Antibody mutations at the surface of an AlpA family regulator

The surface this antibody Fv covers is mostly helical, with a hydrophobic patch flanked by glutamates and a short exposed loop. It belongs to an AlpA family transcriptional regulator from Actinomycetes. All structures and binding outcomes here are computed predictions, with nothing measured experimentally.

Target: MTASTARDQLTVSQLCEELQISRSTFYEWRQKGRAPVCLVLPNGSLRIRRRDLDRWLATCEEAA

Starting antibody: VH: EVKLVESGGGLVKPGGSLKLSCAASGFILENSWMSWVRQTPEKRLEWVATIILFDGYVYSLDSVKGRFTFFRDNARNTLYLQMSSLRSEDTAMYFCSRILYRTYKVYWGQGTLVTVSS VL: DVLMTQTPLSLPVGLGDQASISCRSSQSVVSSSGNSWLEWYLQKPGQSPKLLIYKASNRASGVPDRFSGSGSGTDFTLKISRVEAEDLGVYYCFQSLHLPKTFGGGTKLEIK

Structure prediction before any mutation:
Amino acid sequence: MTASTARDQLTVSQLCEELQISRSTFYEWRQKGRAPVCLVLPNGSLRIRRRDLDRWLATCEEAA
Amino acid sequence: EVKLVESGGGLVKPGGSLKLSCAASGFILENSWMSWVRQTPEKRLEWVATIILFDGYVYSLDSVKGRFTFFRDNARNTLYLQMSSLRSEDTAMYFCSRILYRTYKVYWGQGTLVTVSS
Amino acid sequence: DVLMTQTPLSLPVGLGDQASISCRSSQSVVSSSGNSWLEWYLQKPGQSPKLLIYKASNRASGVPDRFSGSGSGTDFTLKISRVEAEDLGVYYCFQSLHLPKTFGGGTKLEIK
Repeated sequence: MTASTARDQLTVSQLCEELQISRSTFYEWRQKGRAPVCLVLPNGSLRIRRRDLDRWLATCEEAA
Repeated sequence: EVKLVESGGGLVKPGGSLKLSCAASGFILENSWMSWVRQTPEKRLEWVATIILFDGYVYSLDSVKGRFTFFRDNARNTLYLQMSSLRSEDTAMYFCSRILYRTYKVYWGQGTLVTVSS
Repeated sequence: DVLMTQTPLSLPVGLGDQASISCRSSQSVVSSSGNSWLEWYLQKPGQSPKLLIYKASNRASGVPDRFSGSGSGTDFTLKISRVEAEDLGVYYCFQSLHLPKTFGGGTKLEIK
């Protein structure tokens, strides 16, 4: 159960690896409202659900 | 359909300059990961740069930094590579490519030939 | 820079034969999240490269199931179970975990 839930979420570092971007690029996108939807954990850390990343990619990769 | 067309290659002397174009159709360039990859006469493939979506941040080979400048013209849906201080080792067929991270499709243009020779 | 070493350099085969191509990287191309950032491309004469395999073992869209990728860490293999004439060309491995991103030197698959 816990391992399955961890597979469904990415850290910022994992997201940056998959998208081939720097962490500073990701935070700049977030500041400008262009990043995937993030979950904010109690300790302030960010997580990104895979379905939200997939939805975000679909939006970016659609024609006009 | 997604289509990429490179142009602007040619013969140039060492120290010279060229501007390559990658005209894109069938998708919005600003929302895309774009790369330049070159193929040497010895058929070695070499990644040159990746230009990321939105602000167009560029990751590139150290050997081309300061000599190659990458621009995106969103109104023309065209990616540019301005080359300067060209060296014989820059001789190659230059391809632009697009990767889709959701589906892992990779598109390539046909390439444009750059020859740096005295 | 991560050196990508392919063997063999040239691989003559008969149509219908199995082919196997090796790619070895000088550093691991497996990320901390467990993904192998290793791709295989085929370039036919006069054409641009075409993606065959991504993340070591996943076939790209439209790639026949006679192509398979395997491996982890620094050692990777592309196999073609029954070579067809359309499979002839040069195969390249490619790592995208480390900057600069690097290709292998290529393996030419040709009719013997």

Antibody residues carry H: or L: for the heavy or light chain and are numbered sequentially along each; target residues have no prefix. Each candidate is made from, and compared with, the parent, the best design so far.

1. The first candidate combines H:W33->L, H:I52->F, L:S31->Q and L:K101->F. In the parent, H:W33 lies against L19, W56 and L57, H:I52 meets I21 and T25, and L:S31 and L:K101 hydrogen-bond to E17 and Q20 respectively. The modelled interaction gets far weaker. No reliable binding geometry emerges, so contacts cannot single out a cause.

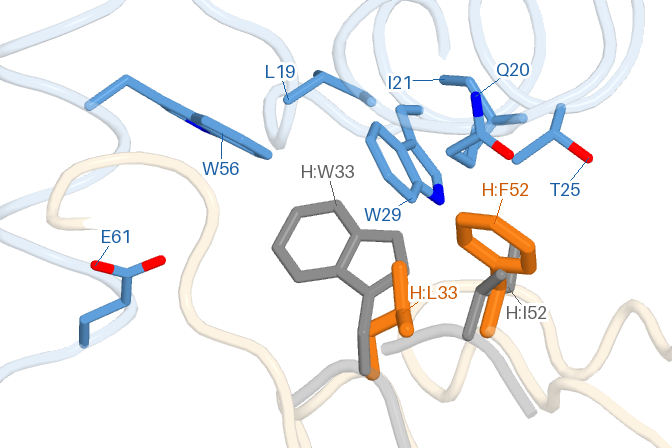
H:W33->L and H:I52->F on the parent's pose near L19, I21 and W56, with old side chains gray, new ones orange and target residues blue. Throughout, dashed lines are the polar contacts of just the one model drawn; the text goes by what most predictions agree on, which may be fewer bonds.

2. Next come H:Y59->V, H:L100->I, H:R102->K and L:K101->L. H:Y59 contacts I21 and the S22 backbone, H:L100 rests on E61, H:R102 spans L57, A58 and E61, and L:K101 bonds to Q20. The set is predicted to be severely damaging. The antibody's placement becomes uncertain; removing hydrogen-bonding groups beside the target loop may contribute.

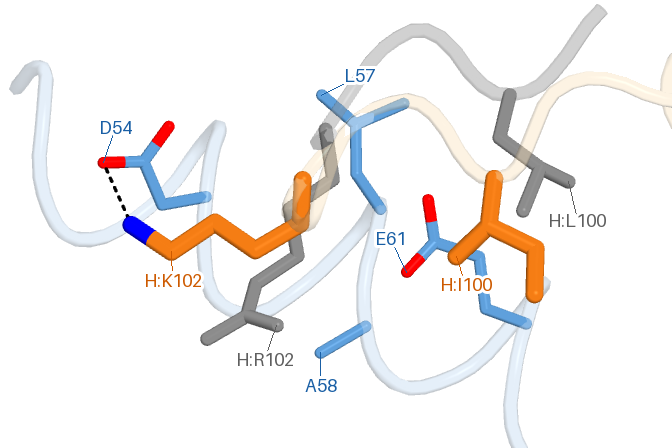
H:R102->K and H:L100->I beside D54, L57, A58 and E61.

3. This candidate carries H:G26->D, H:F54->R, H:R98->L and H:R102->F. H:G26 grazes A63 and H:R98 grazes E61, while H:F54 nestles against W29, R34 and W56, and H:R102 against L57 and A58. Predicted binding falls sharply, leaving no dependable pose. An arginine beside R34, replacing aromatic packing, is one plausible culprit.

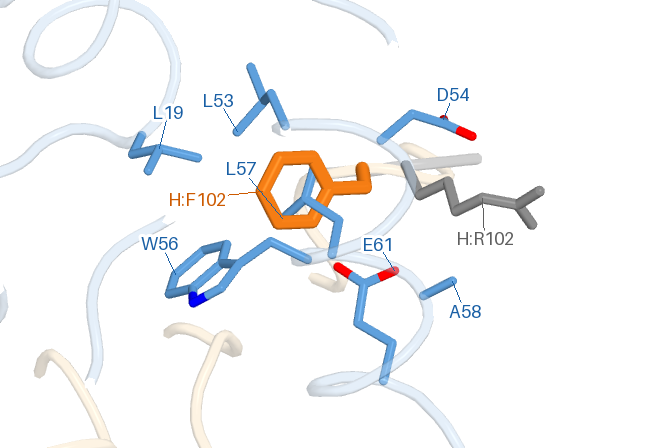
H:R102->F overlaid on the parent's pose, near L57, A58 and E61.

4. L:W37->Y alone changes a CDR-L1 residue that hydrogen-bonds to E17 and covers E17 and E18. The modelled interaction gets weaker. Tyrosine keeps E17 but loses E18, and the distant salt bridge from H:D55 to K32 disappears. The smaller ring may let the whole Fv shift.

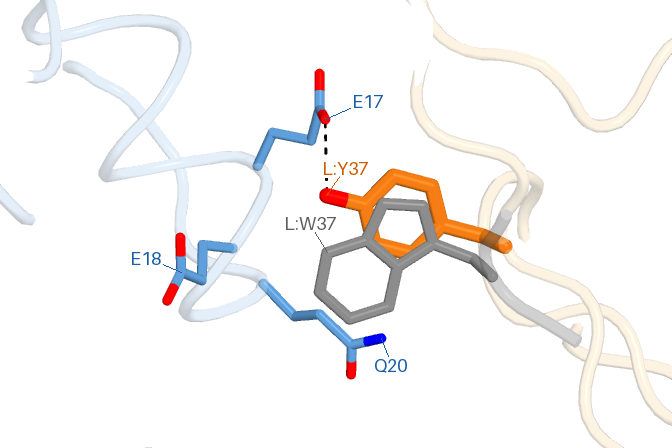
L:W37->Y beside E17, E18 and Q20.

5. H:L53->H, L:S33->R, L:W37->Y and L:K101->L arrive together. H:L53 touches W29 and C60, L:S33 and L:W37 bond to E17, and L:K101 to Q20. The combination is predicted to be very damaging. Without a trustworthy pose, crowding around E17 and loss of the Q20 bond remain guesses.

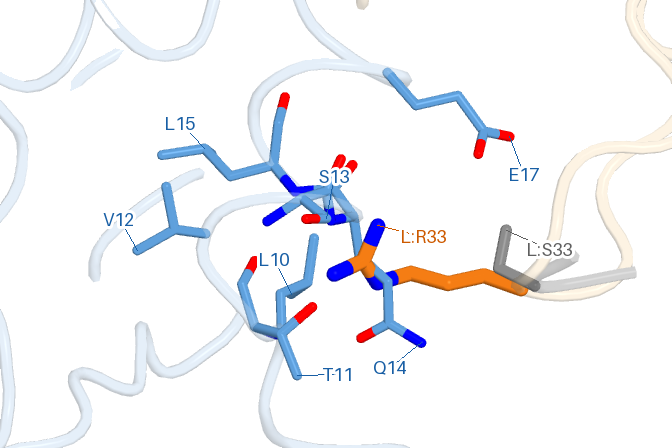
L:S33->R placed on the parent's pose, near Q14 and E17.

6. Here L:W37->Y, at the E17 and E18 contact, joins H:G56->P and H:I99->K, at positions with no steady target contact. The modelled interaction gets stronger, and this becomes the parent. L:Y37 holds E17, H:K99 brushes Q20 and E61, and H:P56 makes no lasting contact. Since the tyrosine alone was unfavorable, the heavy-chain mutations probably supply the gain, perhaps by stiffening CDR-H2 or adding positive charge near E61.

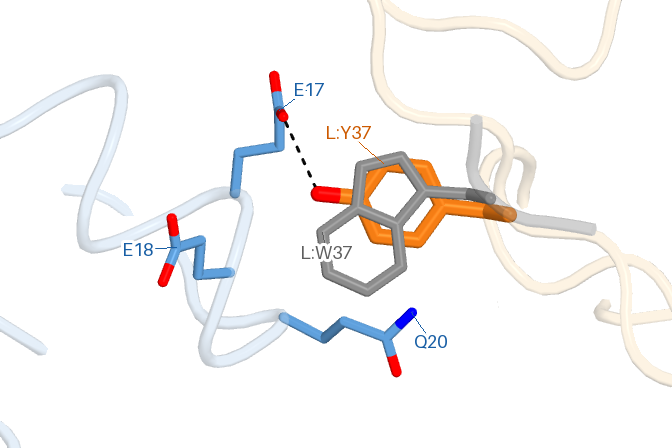
L:W37->Y with E17, E18 and Q20.

7. The mutations are H:Y57->S, H:K99->Y and L:S96->N. H:Y57 skims T25, H:K99 skims Q20 and E61, and L:S96 bonds to Q20 through backbone and side chain. The modelled interaction becomes much weaker. L:N96 keeps only the backbone bond, H:Y99 no longer reaches Q20, and H:Y101 loses its bond there too, suggesting a disrupted polar network.

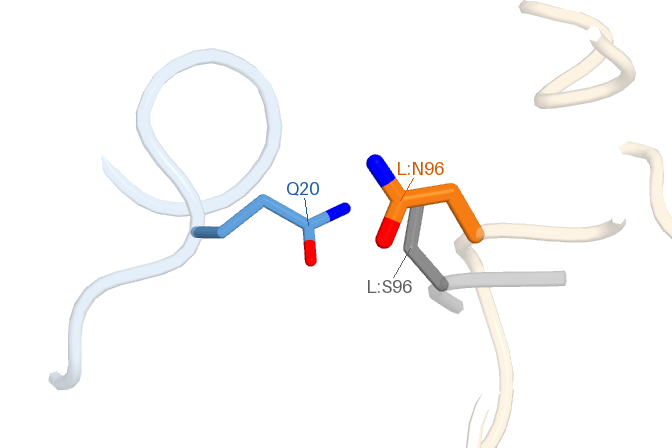
L:S96->N next to Q20.

8. H:F54->W, H:D55->K and H:Y57->K alter CDR-H2 where it faces W29, K32 and T25, while H:R102->Y replaces an arginine now salt-bridged to D54. Together they are predicted to be highly damaging. The complex has no well-defined arrangement, possibly because the charge pairings with K32 and D54 go as the ring beside W29 grows.

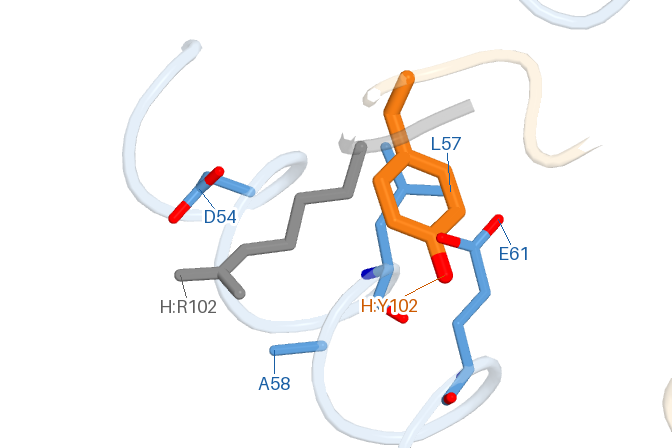
H:R102->Y superimposed on the parent's pose by D54, L57, A58 and E61.

9. Now come H:D55->S, H:Y57->S and H:Y101->F. H:D55 pairs with K32 but sits near the like-charged E28, H:Y57 grazes T25, and H:Y101 covers E18, L19, Q20 and L57, bonding to Q20 and E61. The set is predicted to be tolerated, with no clear gain, so the parent stays. H:S55 bonds to E28, while H:F101 retains the packing without the Q20 bond. Relieved repulsion may offset the lost polar contacts.

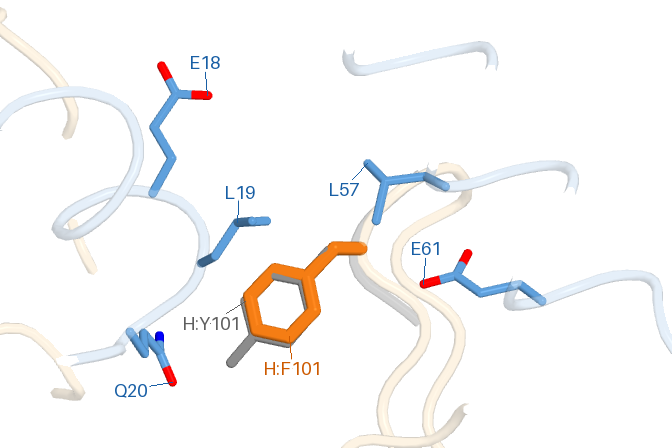
H:Y101->F among E18, L19, Q20, L57 and E61.

10. H:G26->S and H:Y57->I change residues lightly touching A64 and T25 respectively, and H:R102->F replaces the partner of D54. The modelled interaction weakens. H:I57 settles against T25, and H:F102 preserves the packing and the backbone bond to E61 but cannot form a salt bridge. That loss may contribute, although candidate 9 lost the same bridge without a net penalty.

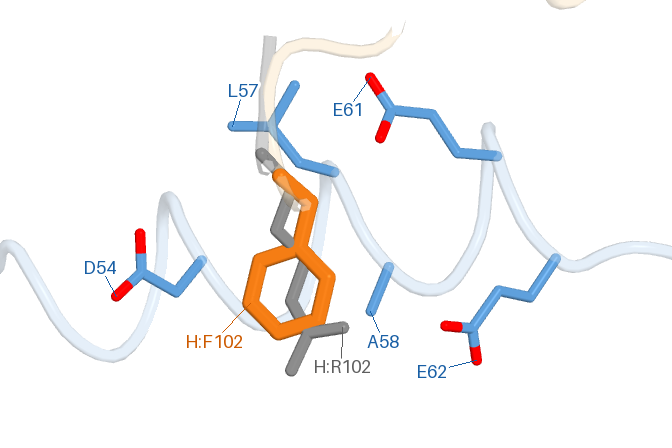
H:R102->F alongside D54, L57, A58 and E61.

11. This candidate has H:N31->P, H:L100->Y and L:Y37->F, at positions contacting C60, E61 and E17 respectively. It is predicted to be damaging. Each keeps its packing partner, but L:F37 and L:S31 no longer bond to E17, although L:S32 starts to. The missing hydroxyl is a reasonable suspect, though its effect is not isolated.

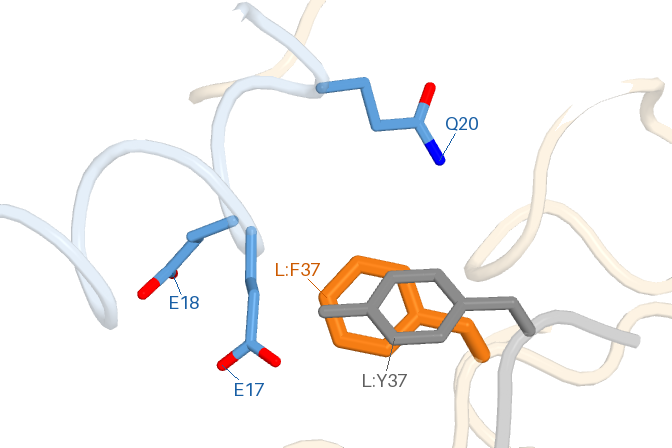
L:Y37->F facing E17, E18 and Q20.

12. H:Y101->W enlarges the CDR-H3 ring lying over E18, L19, Q20 and L57. The result is a weaker modelled interaction. Tryptophan keeps the backbone bond to E61 but gives up E18 and the Q20 hydrogen bond, while H:F54 leaves W56. With these neighbors, the larger ring seems to alter how the heavy chain sits.

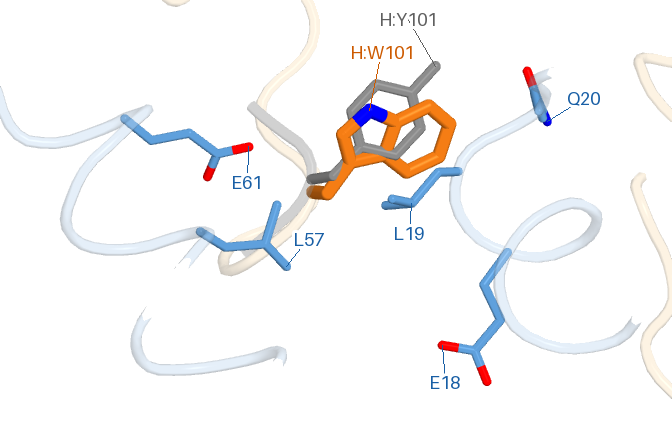
H:Y101->W amid E18, L19, Q20, L57 and E61.

13. H:W33->F shrinks a CDR-H1 ring that, in this parent, rests on L19. The mutation is predicted to be tolerated, scarcely changing the outcome, and is not kept. Phenylalanine meets I21 instead, as does H:Y59, so one hydrophobic contact apparently substitutes for another.

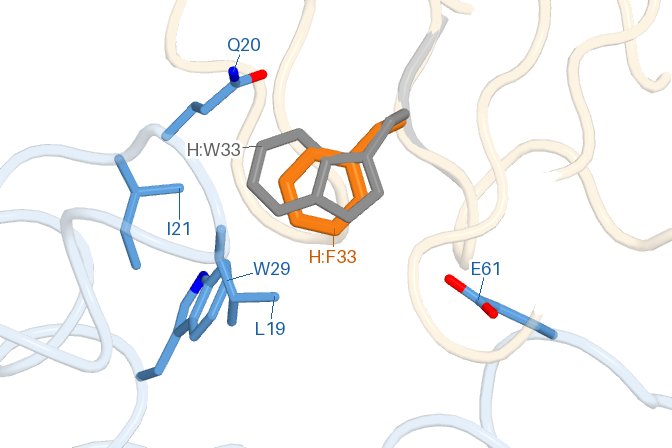
H:W33->F near L19, I21 and W29.

14. H:Y57->W changes a CDR-H2 residue that only just reaches T25. The modelled interaction gets weaker. Tryptophan makes glancing contacts with S24, T25 and E28, and H:D55 loses its bridge to K32. The extra bulk probably disturbs the loop while burying little surface.

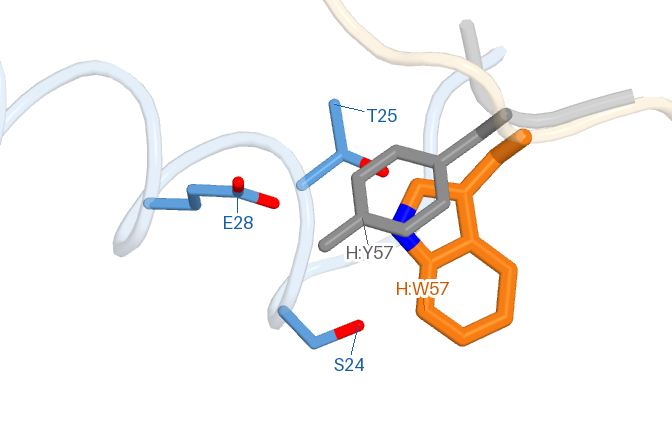
H:Y57->W by S24, T25 and E28.

15. H:W33->F and H:Y101->W return with H:I52->T and H:L53->P. Both original rings touch L19, H:I52 lies on I21 and T25, and H:L53 on C60. The combination is predicted to be advantageous and becomes the parent. H:F33 and H:P53 now press against W29, H:T52 makes only light contacts, and H:W101 covers L19, Q20 and L57, while H:R102 loses D54. Neither ring swap helped alone, so a reshaped CDR-H2 may accommodate them or provide the gain itself.

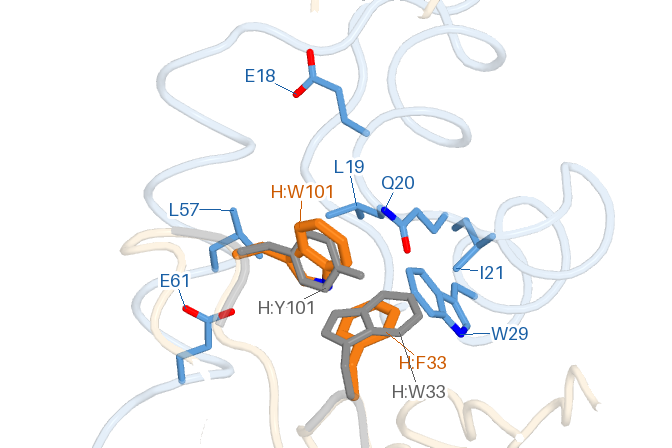
H:Y101->W and H:W33->F with L19, Q20, I21, W29 and L57.

16. H:V58->D puts a charge at a CDR-H2 position with no persistent target contact. The modelled interaction gets stronger, and the mutation is kept. Aspartate lies against I21 and S22 and hydrogen-bonds to T25 and to both backbone and side chain of S22. H:F33 shifts from I21 to L19 and W56. The new bonds likely anchor the target loop, outweighing the lost bridge from H:D55 to K32.

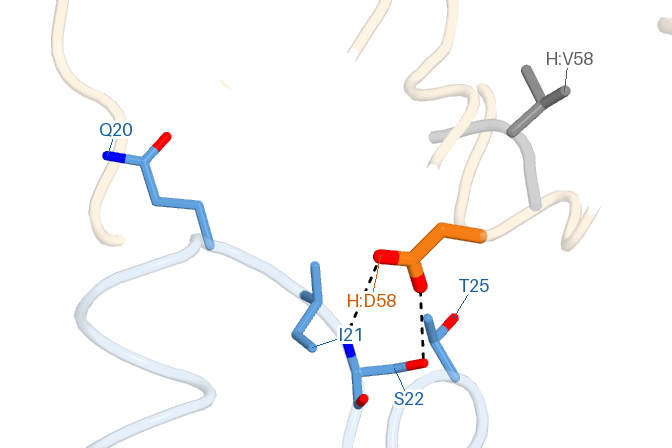
H:V58->D beside I21, S22 and T25.

Candidate 16 is the best overall, with a confidently modelled interface and far stronger predicted binding than the start. It carries H:W33->F, H:I52->T, H:L53->P, H:G56->P, H:V58->D, H:I99->K, H:Y101->W and L:W37->Y.

Final antibody: VH: EVKLVESGGGLVKPGGSLKLSCAASGFILENSFMSWVRQTPEKRLEWVATITPFDPYDYSLDSVKGRFTFFRDNARNTLYLQMSSLRSEDTAMYFCSRKLWRTYKVYWGQGTLVTVSS VL: DVLMTQTPLSLPVGLGDQASISCRSSQSVVSSSGNSYLEWYLQKPGQSPKLLIYKASNRASGVPDRFSGSGSGTDFTLKISRVEAEDLGVYYCFQSLHLPKTFGGGTKLEIK

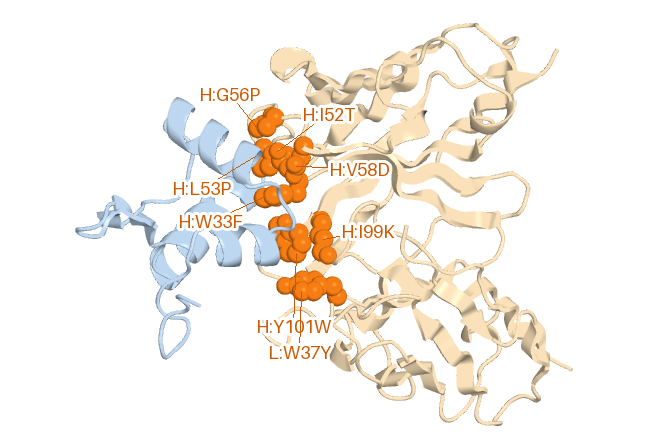
The final complex, with the target pale blue, the antibody pale orange and mutated side chains as orange spheres.

Against this target, the predictions favor aromatic rings at H:33, H:54 and H:101 over the patch formed by L19, W29, W56 and L57, with the best ring size depending on the neighbors. Around that core they favor hydrogen bonding: aspartate at H:58 for S22 and T25, donors at L:31, L:33, L:35 and L:37 for E17, and L:S96 and L:K101 for Q20. H:L100 and H:R102 cover E61, and H:N31 covers C60. H:T52, H:P53, H:P56 and H:K99 are supported only in combination.

The salt bridges to K32 and D54 appear dispensable. The predictions argue against extra bulk at H:57 and, less certainly because those mutations came in groups, against replacing H:F54 or H:R102 or stripping donors from the light chain around E17 and Q20.